# Antibody Fv variants against an Ig-like domain-containing protein

Target, an Ig-like domain-containing protein: MLTSTTPEDLAAAGQDGTYRCWATAYPLHETSSIPLGAHDATSPRLALRWLRERTRNVTDQLDMAYAQPGRYWLRDETEHERALAYLTTSTAYQLTLHDENTRYVLVAYPPGVTS

Starting Fv (heavy chain H: and light chain L:, each numbered sequentially; target residues take no prefix): VH: QVQLPESGPRLVKPSETLSLTCSVSGESIINYNVAWTWIRQHPGKGLEWIGNIDQGSVTEYSPSLKTRLTISIDTSKNQFYLRLNSATAADTAVYYCARLKEAVNLQAQLFDYLDVWGQGTTVTVSS VL: DIVMTQSPLSLPVTPGEPASISCRSSQSLVNDKGLNYLDWYLQKPGQSPQLLIYLASNRASGVPDRFSGSGSGTYFTLKISRVEAEDVGVYYCMQTRQDPYTFGQGTKVEIK

Here is the predicted structure of the unmutated complex.
């Protein structure tokens, strides 16, 4: 037998159900929020793909100083593995980005979150 | 296991700058789900929130301290810092660093809570 | 600033008996979706504070189910159904509804 199940294969399999993904902007000094898109994914890997795409879109719209954390996150393979581990163990994953007057929160919410 | 030891001088003279360091161990200070927090506890009084900083250097300061207060972060050293200028006896307290966990529910409602605290360090401002 | 007022300030207890601590805020802590931005912390003797309850009623990880939180708006209660010796210390409520975040003055729980 030339192959075995790799750790990446097991992590990517996740749990059955829907991985709810969304992004929201929260302007300072306002009580309302602005939806920036949503997606229902079928696996942790597909949820992470959506998060990466949306993070890039948000980051591309930020001024250079504020864009740096999103740029680092997009290249941080260790953090992406941590995100997959969260999702496969029913733990929600999120990241927060900022500009001067707005907080952007991007979320992947796995099935079976225990809180 | 995350730990947040505080360090810095235990005695500060009036009018000088109070400077403290929080060393984050057990995880990277680059954490996209938290803010790093300073809190103090005055002798015989309750707790007072000082301010927060995140991995992108975005700060929030208590309005009562804002004009004297700088919170900064050095991700290469895994540390964040408190500087409080023009110290007075009223700044005598136990100072804590803490992790403010940031979370969201399914209705996209934001909330946070202080889930990890340092051991605290006593700073006395006196001549 | 939102003022947080705890009662009682001192609470002598007998092990095995229930205990109750209240916290009042000078402004509402509930948002338009029904979340109450009120947390409870315990500072055991010689230790740093530790989280017990977040959002008024949610127990933090590892917190025994004898601790419960309730309340909404401006009045909140922390209850211990059967006090144990390890529950002694100072209990603080904290609001995170708006800046600056503020704490109650604390309730010291000690064994009679």
């Amino acid at each position: 037998m030339l192959t075995s199940t790799t750790p990446e294969d097991l992590a990517a399999a996740g749990q059955d159900g829907t991985y709810r993904c969304w992004a929201t902007a929260y302007p300072l000094h306002e009580t309302s929020s602005i939806p920036l898109g949503a997606h229902d994914a079928t696996s942790p890997r597909l949820a992470l793909r959506w998060l990466r795409e949306r993070t890039r879109n948000v980051t591309d719209q930020l001024d250079m100083a504020y864009a740096q954390p999103g740029r680092y996150w997009l290249r941080d393979e260790t953090e992406h593995e941590r995100a997959l581990a969260y999702l496969t163990t029913s733990t929600a994953y999120q990241l927060t980005l900022h500009d001067e007057n707005t907080r952007y929160v991007l979320v992947a919410y796995p099935p079976g979150v225990t809180s | 296991q995350v730990q947040l030891p505080e360090s810095g001088p235990r005695l500060v003279k009036p009018s000088e700058t109070l400077s403290l360091t929080c060393s984050v161990s057990g995880e990277s200070i680059i954490n996209y789900n938290v803010a790093w927090t300073w809190i103090r506890q005055h002798p015989g009084k309750g707790l007072e929130w000082i301010g927060n900083i995140d991995q992108g250097s975005v700060t929030e300061y208590s309005p009562s301290l804002k004009t004297r207060l700088t919170i900064s972060i050095d991700t290469s050293k895994n540390q964040f810092y408190l500087r409080l200028n023009s110290a007075t006896a009223a700044d005598t307290a136990v100072y804590y660093c803490a992790r403010l966990k940031e979370a969201v529910n399914l209705q996209a409602q934001l909330f946070d809570y202080l889930d990890v605290w340092g051991q605290g360090t006593t700073v006395t401002v006196s001549s | 600033d939102i003022v947080m007022t705890q009662s009682p300030l001192s609470l002598p207890v007998t092990p095995g008996e229930p205990a109750s601590i209240s916290c009042r805020s000078s402004q509402s802590l509930v948002n338009d979706k029904g979340l109450n931005y009120l947390d409870w912390y315990l500072q055991k003797p010689g230790q740093s504070p530790q989280l017990l309850i977040y959002l008024a009623s949610n127990r933090a990880s590892g917190v025994p189910d004898r601790f419960s939180g309730s309340g909404s708006g401006t009045y909140f209660t922390l209850k211990i159904s059967r006090v144990e010796a390890e529950d002694v210390g100072v209990y603080y409520c904290m609001q995170t509804r708006q800046d600056p975040y503020t704490f109650g003055q604390g309730t010291k729980v000690e064994i009679k």

All structures and binding outcomes here were computed, and none was measured experimentally.

## Variant 1

The substitutions were V to L at position H:58 and N to H at H:105. H:V58 (CDR-H2) had rested against H98, while H:N105 (CDR-H3) grazed W22. The pair was a predicted loss for binding relative to the starting design, which remained the current lead. No reliable pose emerged to explain why.

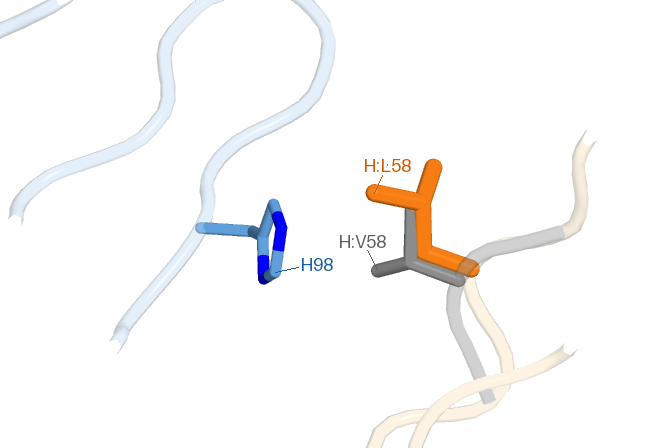
V to L at H:58 near H98, overlaid on the earlier pose, with the old side chain gray, the new one orange and target residues blue. Each close-up shows one of several predicted models, with close polar atoms joined by dashes; a bond that most other predictions lack is treated as absent in the text.

## Variant 2

This variant combined Y to L at H:32, D to S at H:54 and L to I at H:106. H:Y32 (CDR-H1) had packed against W73, E79 and L95, with a backbone hydrogen bond to T96. H:D54 hydrogen-bonded to H98, and H:L106 contacted W22 and Y109. In the model, the set hurt binding badly. The pose was uncertain, but losing the aromatic ring at H:32 was a plausible cause.

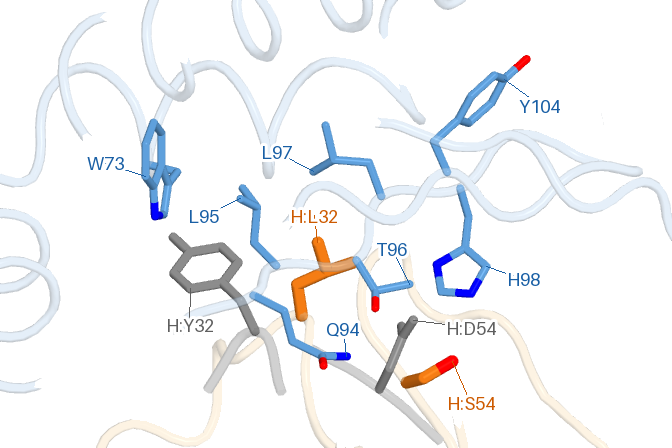
Y to L at H:32 and D to S at H:54, overlaid on the earlier pose near W73, L95, T96 and H98.

## Variant 3

Y to W at H:32 came with A to M at H:108, where alanine had touched W22 and hydrogen-bonded to Y26 through its backbone. In silico, affinity fell sharply. The complex could not be modelled confidently; either larger side chain may have crowded its site.

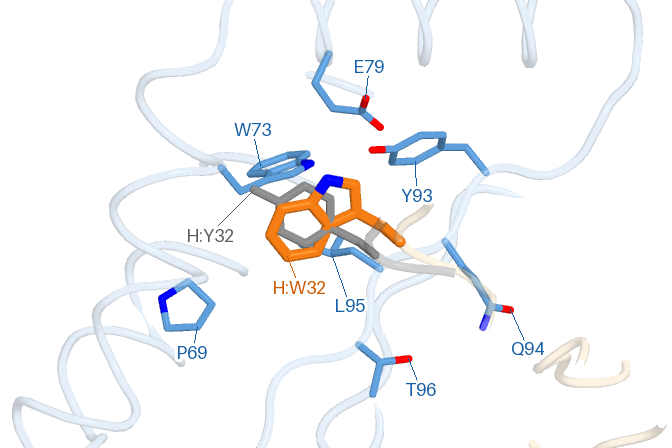
Y to W at H:32, with W73, E79, L95 and T96.

## Variant 4

The substitutions were Y to S at H:32, V to R at H:104 and Y to K at L:54. H:V104 had packed against W22 and V107, its backbone bonding to Q94; framework residue L:Y54 had no stable contact. This was probably a much weaker binder than the current lead. No dependable pose resulted, though removing the H:32 ring and placing a charge among nonpolar residues could each have been costly.

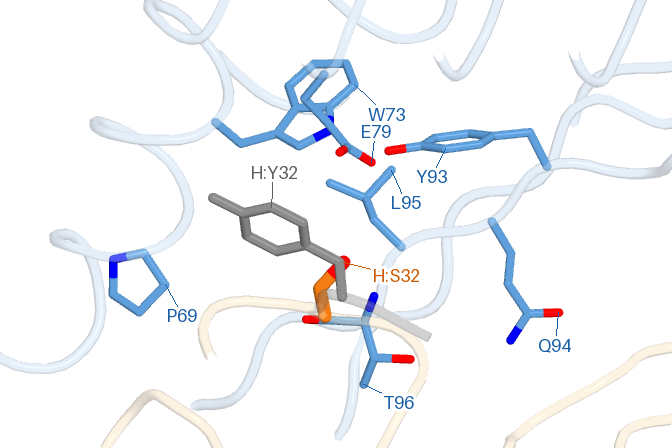
Y to S at H:32, overlaid on the earlier pose near W73, E79 and L95.

## Variant 5

D to Y at H:54 and G to Y at H:56 joined N to R at L:31 (CDR-L1). H:D54 had bonded to H98, H:G56 skimmed P69, and L:N31 made no lasting contact. The set was predicted to enhance affinity and became the current lead.

H:Y54 packed against H98 and hydrogen-bonded to R103, while H:Y56 lay against helical P69 and Y72. L:R31 bonded to the E30 backbone, and the H:V104 backbone gained a bond to Y109. The rings likely buried more surface, although no substitution was tested alone.

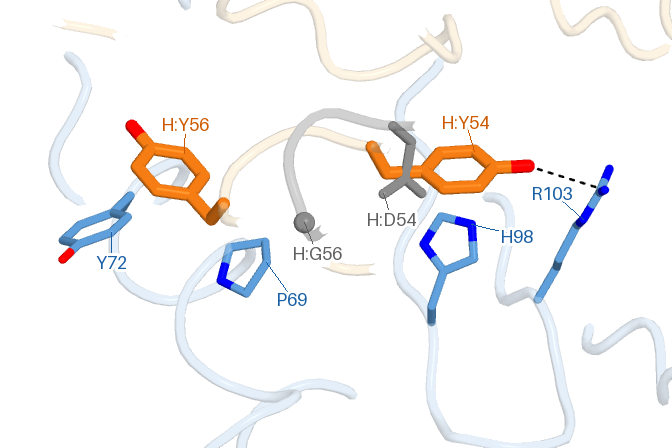
D to Y at H:54 and G to Y at H:56, with P69, Y72, H98 and R103.

## Variant 6

This variant carried V to I at H:58, N to T at H:105 and D to S at L:99. H:V58 had contacted Y66 and H98, H:N105 brushed W22 and Y109, and L:D99 had no steady partner. The computed effect on binding was negligible, so the current lead stood. All three positions kept their roles, which may explain the tie despite new contacts elsewhere with T31, T96 and R103.

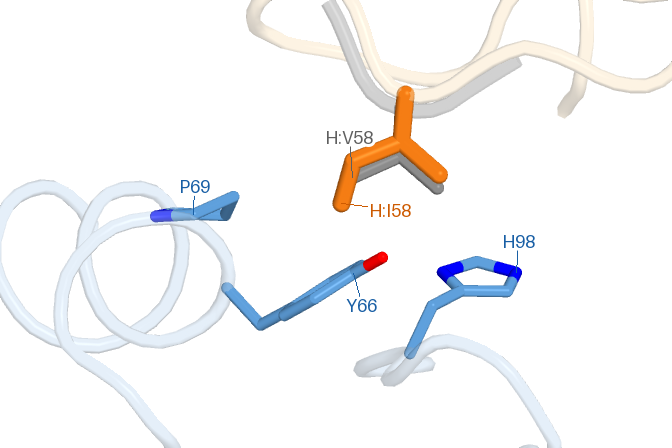
V to I at H:58, with Y66, P69 and H98.

## Variant 7

The substitutions were Y to V at H:56, L to F at H:110 and D to G at H:112. H:Y56 had covered P69 and Y72, H:L110 packed against Y26 and V105, and H:D112 formed a salt bridge with R103. In the model they neither helped nor hurt binding, and were not kept.

The H:56 and H:112 contacts disappeared, as did a bond from H:E102 to T96. H:F110 retained the leucine's partners and added R103, perhaps offsetting those losses.

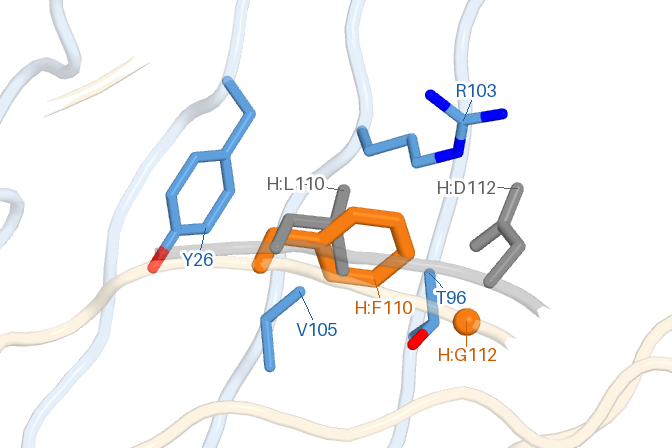
L to F at H:110 and D to G at H:112, with Y26, T96, R103 and V105.

## Variant 8

Y to G at H:56 and R to N at L:31 restored the starting residues where the current lead contacted P69, Y72 and E30. Q to E at L:98 changed a residue with no stable contact. In silico, this lowered affinity. H:G56 only skimmed P69 and the E30 bond vanished, suggesting that one or both restored positions had contributed in variant 5.

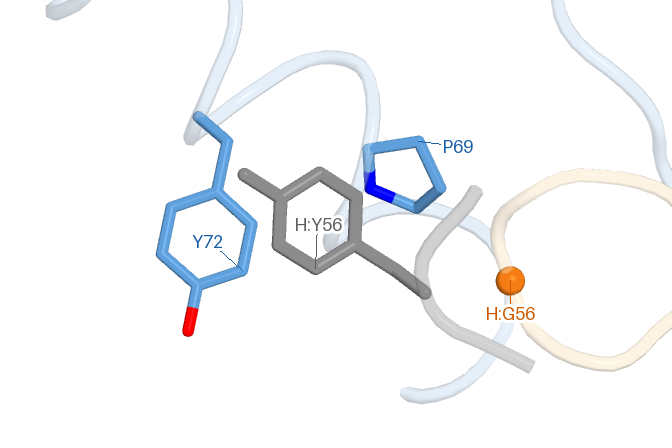
Y to G at H:56, with P69 and Y72.

## Variant 9

A to R at H:103 accompanied L to S at H:110. H:A103 had grazed Q94, while H:L110 contacted Y26 and V105. This was probably a far weaker binder than the current lead.

H:R103 only brushed Q94 and S115. H:S110 kept Y26 and bonded to the target's R103 but lost V105, and the bond from H:V104 to Y109 disappeared. Reduced nonpolar packing was a likely cause, though the arginine may also have disturbed the loop.

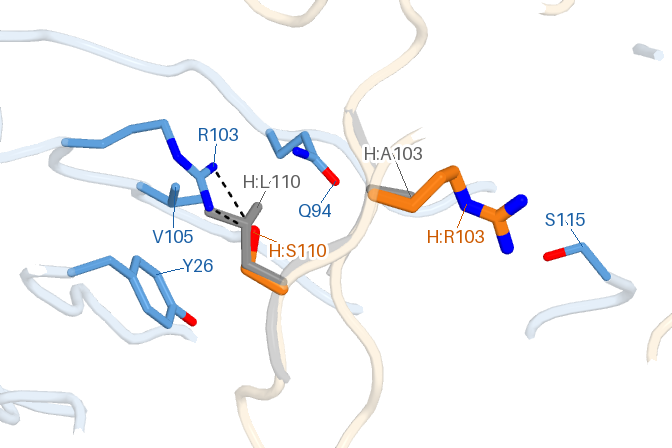
L to S at H:110 and A to R at H:103, with Y26, Q94, R103 and V105.

## Variant 10

The substitutions were Y to E at H:56, V to A at H:104 and L to V at H:106. H:Y56 had met P69 and Y72, and H:L106 met Y109. H:V104 packed against V105 and V107, with backbone bonds to Q94 and Y109. The set was predicted to reduce affinity.

H:V106 still reached Y109, but H:E56 made no steady contact and H:A104 kept only the Q94 bond. Alanine was probably too short to cover the target's valines.

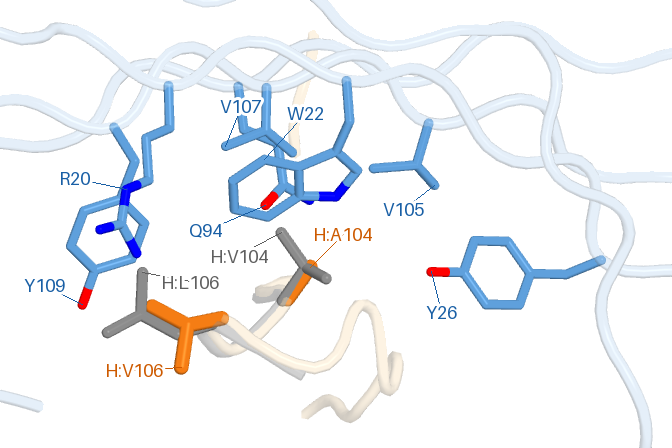
V to A at H:104 and L to V at H:106, with Q94, V105, V107 and Y109.

## Variant 11

Y to L at H:32, Y to R at H:56 and R to T at L:31 were combined. In the current lead, H:Y32 also hydrogen-bonded to D76, H:Y56 lay on P69 and Y72, and L:R31 bonded to E30. The result was a large predicted loss for binding. As with every replacement of H:Y32, no trustworthy pose emerged, suggesting that this tyrosine anchored the complex.

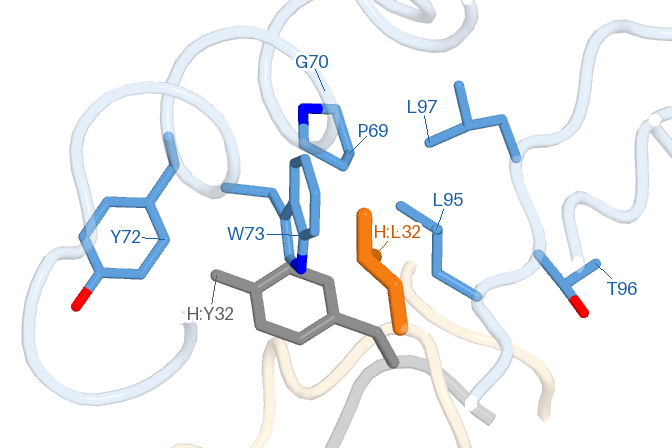
Y to L at H:32, with W73, L95 and T96.

## Variant 12

Q to V at H:55 was paired with L to P at H:106. The old residues had packed against P69 and Y109, respectively. In the model the pair helped binding, and it became the current lead.

H:V55 only grazed P69, while H:P106 kept Y109 and added S115. Proline may have stiffened CDR-H3 in a suitable shape, but its effect was not separated from the valine's.

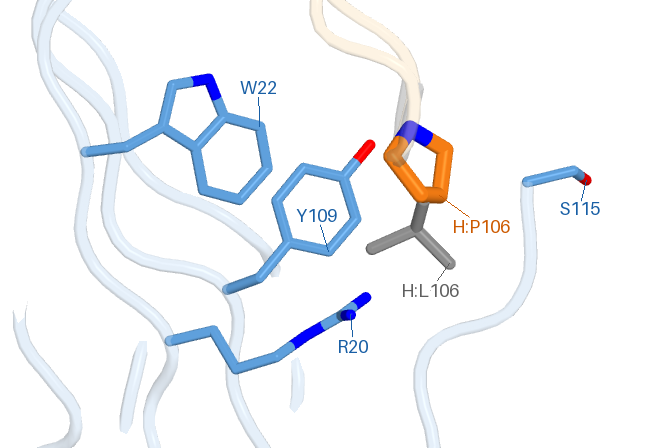
L to P at H:106, with W22, Y109 and S115.

## Variant 13

This variant carried Y to N at H:54, A to V at H:108 and Y to P at L:101. H:Y54 had contacted H98 and R103, H:A108 met W22 and Y26, and L:Y101 brushed R103. In silico, affinity dropped steeply.

H:N54 bonded to H98 but lost R103, H:V108 added T24, and L:P101 had no stable partner. H:Y56 shifted from Y72 to T96, where it gained a backbone bond, and H:I30 picked up Y72. H:V58 lost Y66, and H:E60 lost its salt bridge with R103. The damage likely came from this rearrangement around CDR-H2.

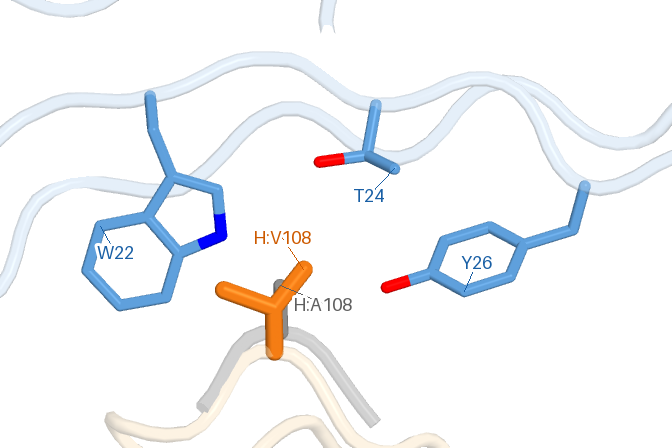
A to V at H:108, with W22, T24 and Y26.

## Variant 14

Y to R at H:56 came with E to D at H:60. H:Y56 had spanned P69 and Y72, and H:E60 formed a salt bridge with R103. This was probably a weaker binder than the current lead. H:R56 kept only Y72, and the shorter aspartate apparently could not reach R103. A new bond from L:Y101 to R103 seemed insufficient compensation.

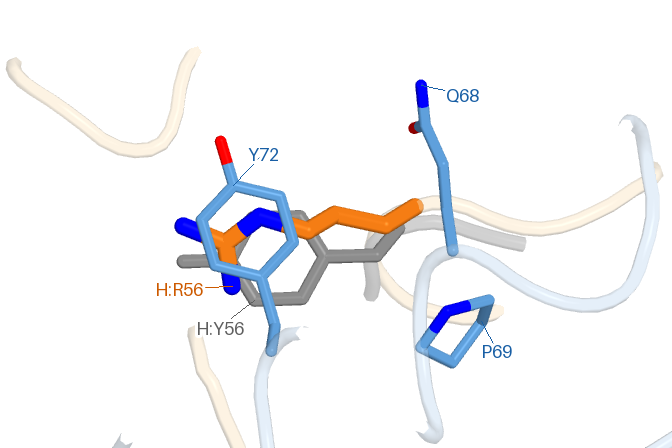
Y to R at H:56, with Q68, P69 and Y72.

## Variant 15

The substitutions were A to V at H:103, Q to N at H:107 and D to S at L:99. Only H:A103 had touched the target, lightly, at Q94. The set was predicted to enhance affinity and became the current lead. H:V104 packed against V105, but the substituted residues gained no partners, so the contacts explained little.

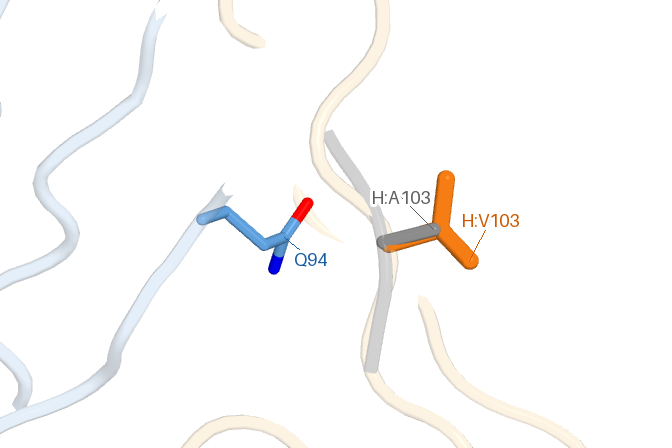
A to V at H:103, with Q94.

## Final design and target preferences

Variant 15, which also carried the substitutions from variants 5 and 12, was the best overall. It had a confidently modelled interface and was predicted to bind far better than the starting design.

Final sequence: VH: QVQLPESGPRLVKPSETLSLTCSVSGESIINYNVAWTWIRQHPGKGLEWIGNIYVYSVTEYSPSLKTRLTISIDTSKNQFYLRLNSATAADTAVYYCARLKEVVNPNAQLFDYLDVWGQGTTVTVSS VL: DIVMTQSPLSLPVTPGEPASISCRSSQSLVRDKGLNYLDWYLQKPGQSPQLLIYLASNRASGVPDRFSGSGSGTYFTLKISRVEAEDVGVYYCMQTRQSPYTFGQGTKVEIK

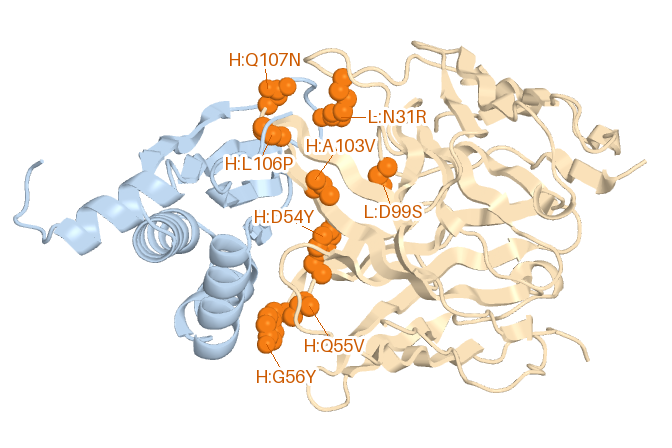
The final complex, with the target pale blue, the binder pale orange and side chains differing from the start as orange spheres.

Because substitutions came in groups, preferences at single positions were inferred. The predictions favored tyrosine at H:32, against W73, E79 and L95 and bonded to D76 and T96, with H:N33 beside Q94. In CDR-H2 they favored tyrosines at H:54 (H98) and H:56 (P69, Y72), and valine or isoleucine at H:58 (Y66, H98).

Along the target's strands, the models favored nonpolar CDR-H3 residues: valine at H:104, proline at H:106, alanine at H:108, and leucine or phenylalanine at H:110. Backbone bonds to Q94, Y109 and Y26 supported this packing. R103 paired with acidic H:E60, H:E102 and H:D112, although the last was lost in one variant without net cost. L:R31 and L:Y101 added bonds to E30 and R103.

The predictions argued against replacing H:Y32, enlarging H:A108, shortening H:E60, putting serine at H:110, shrinking H:V104, or placing charges at H:56, H:103 or H:104.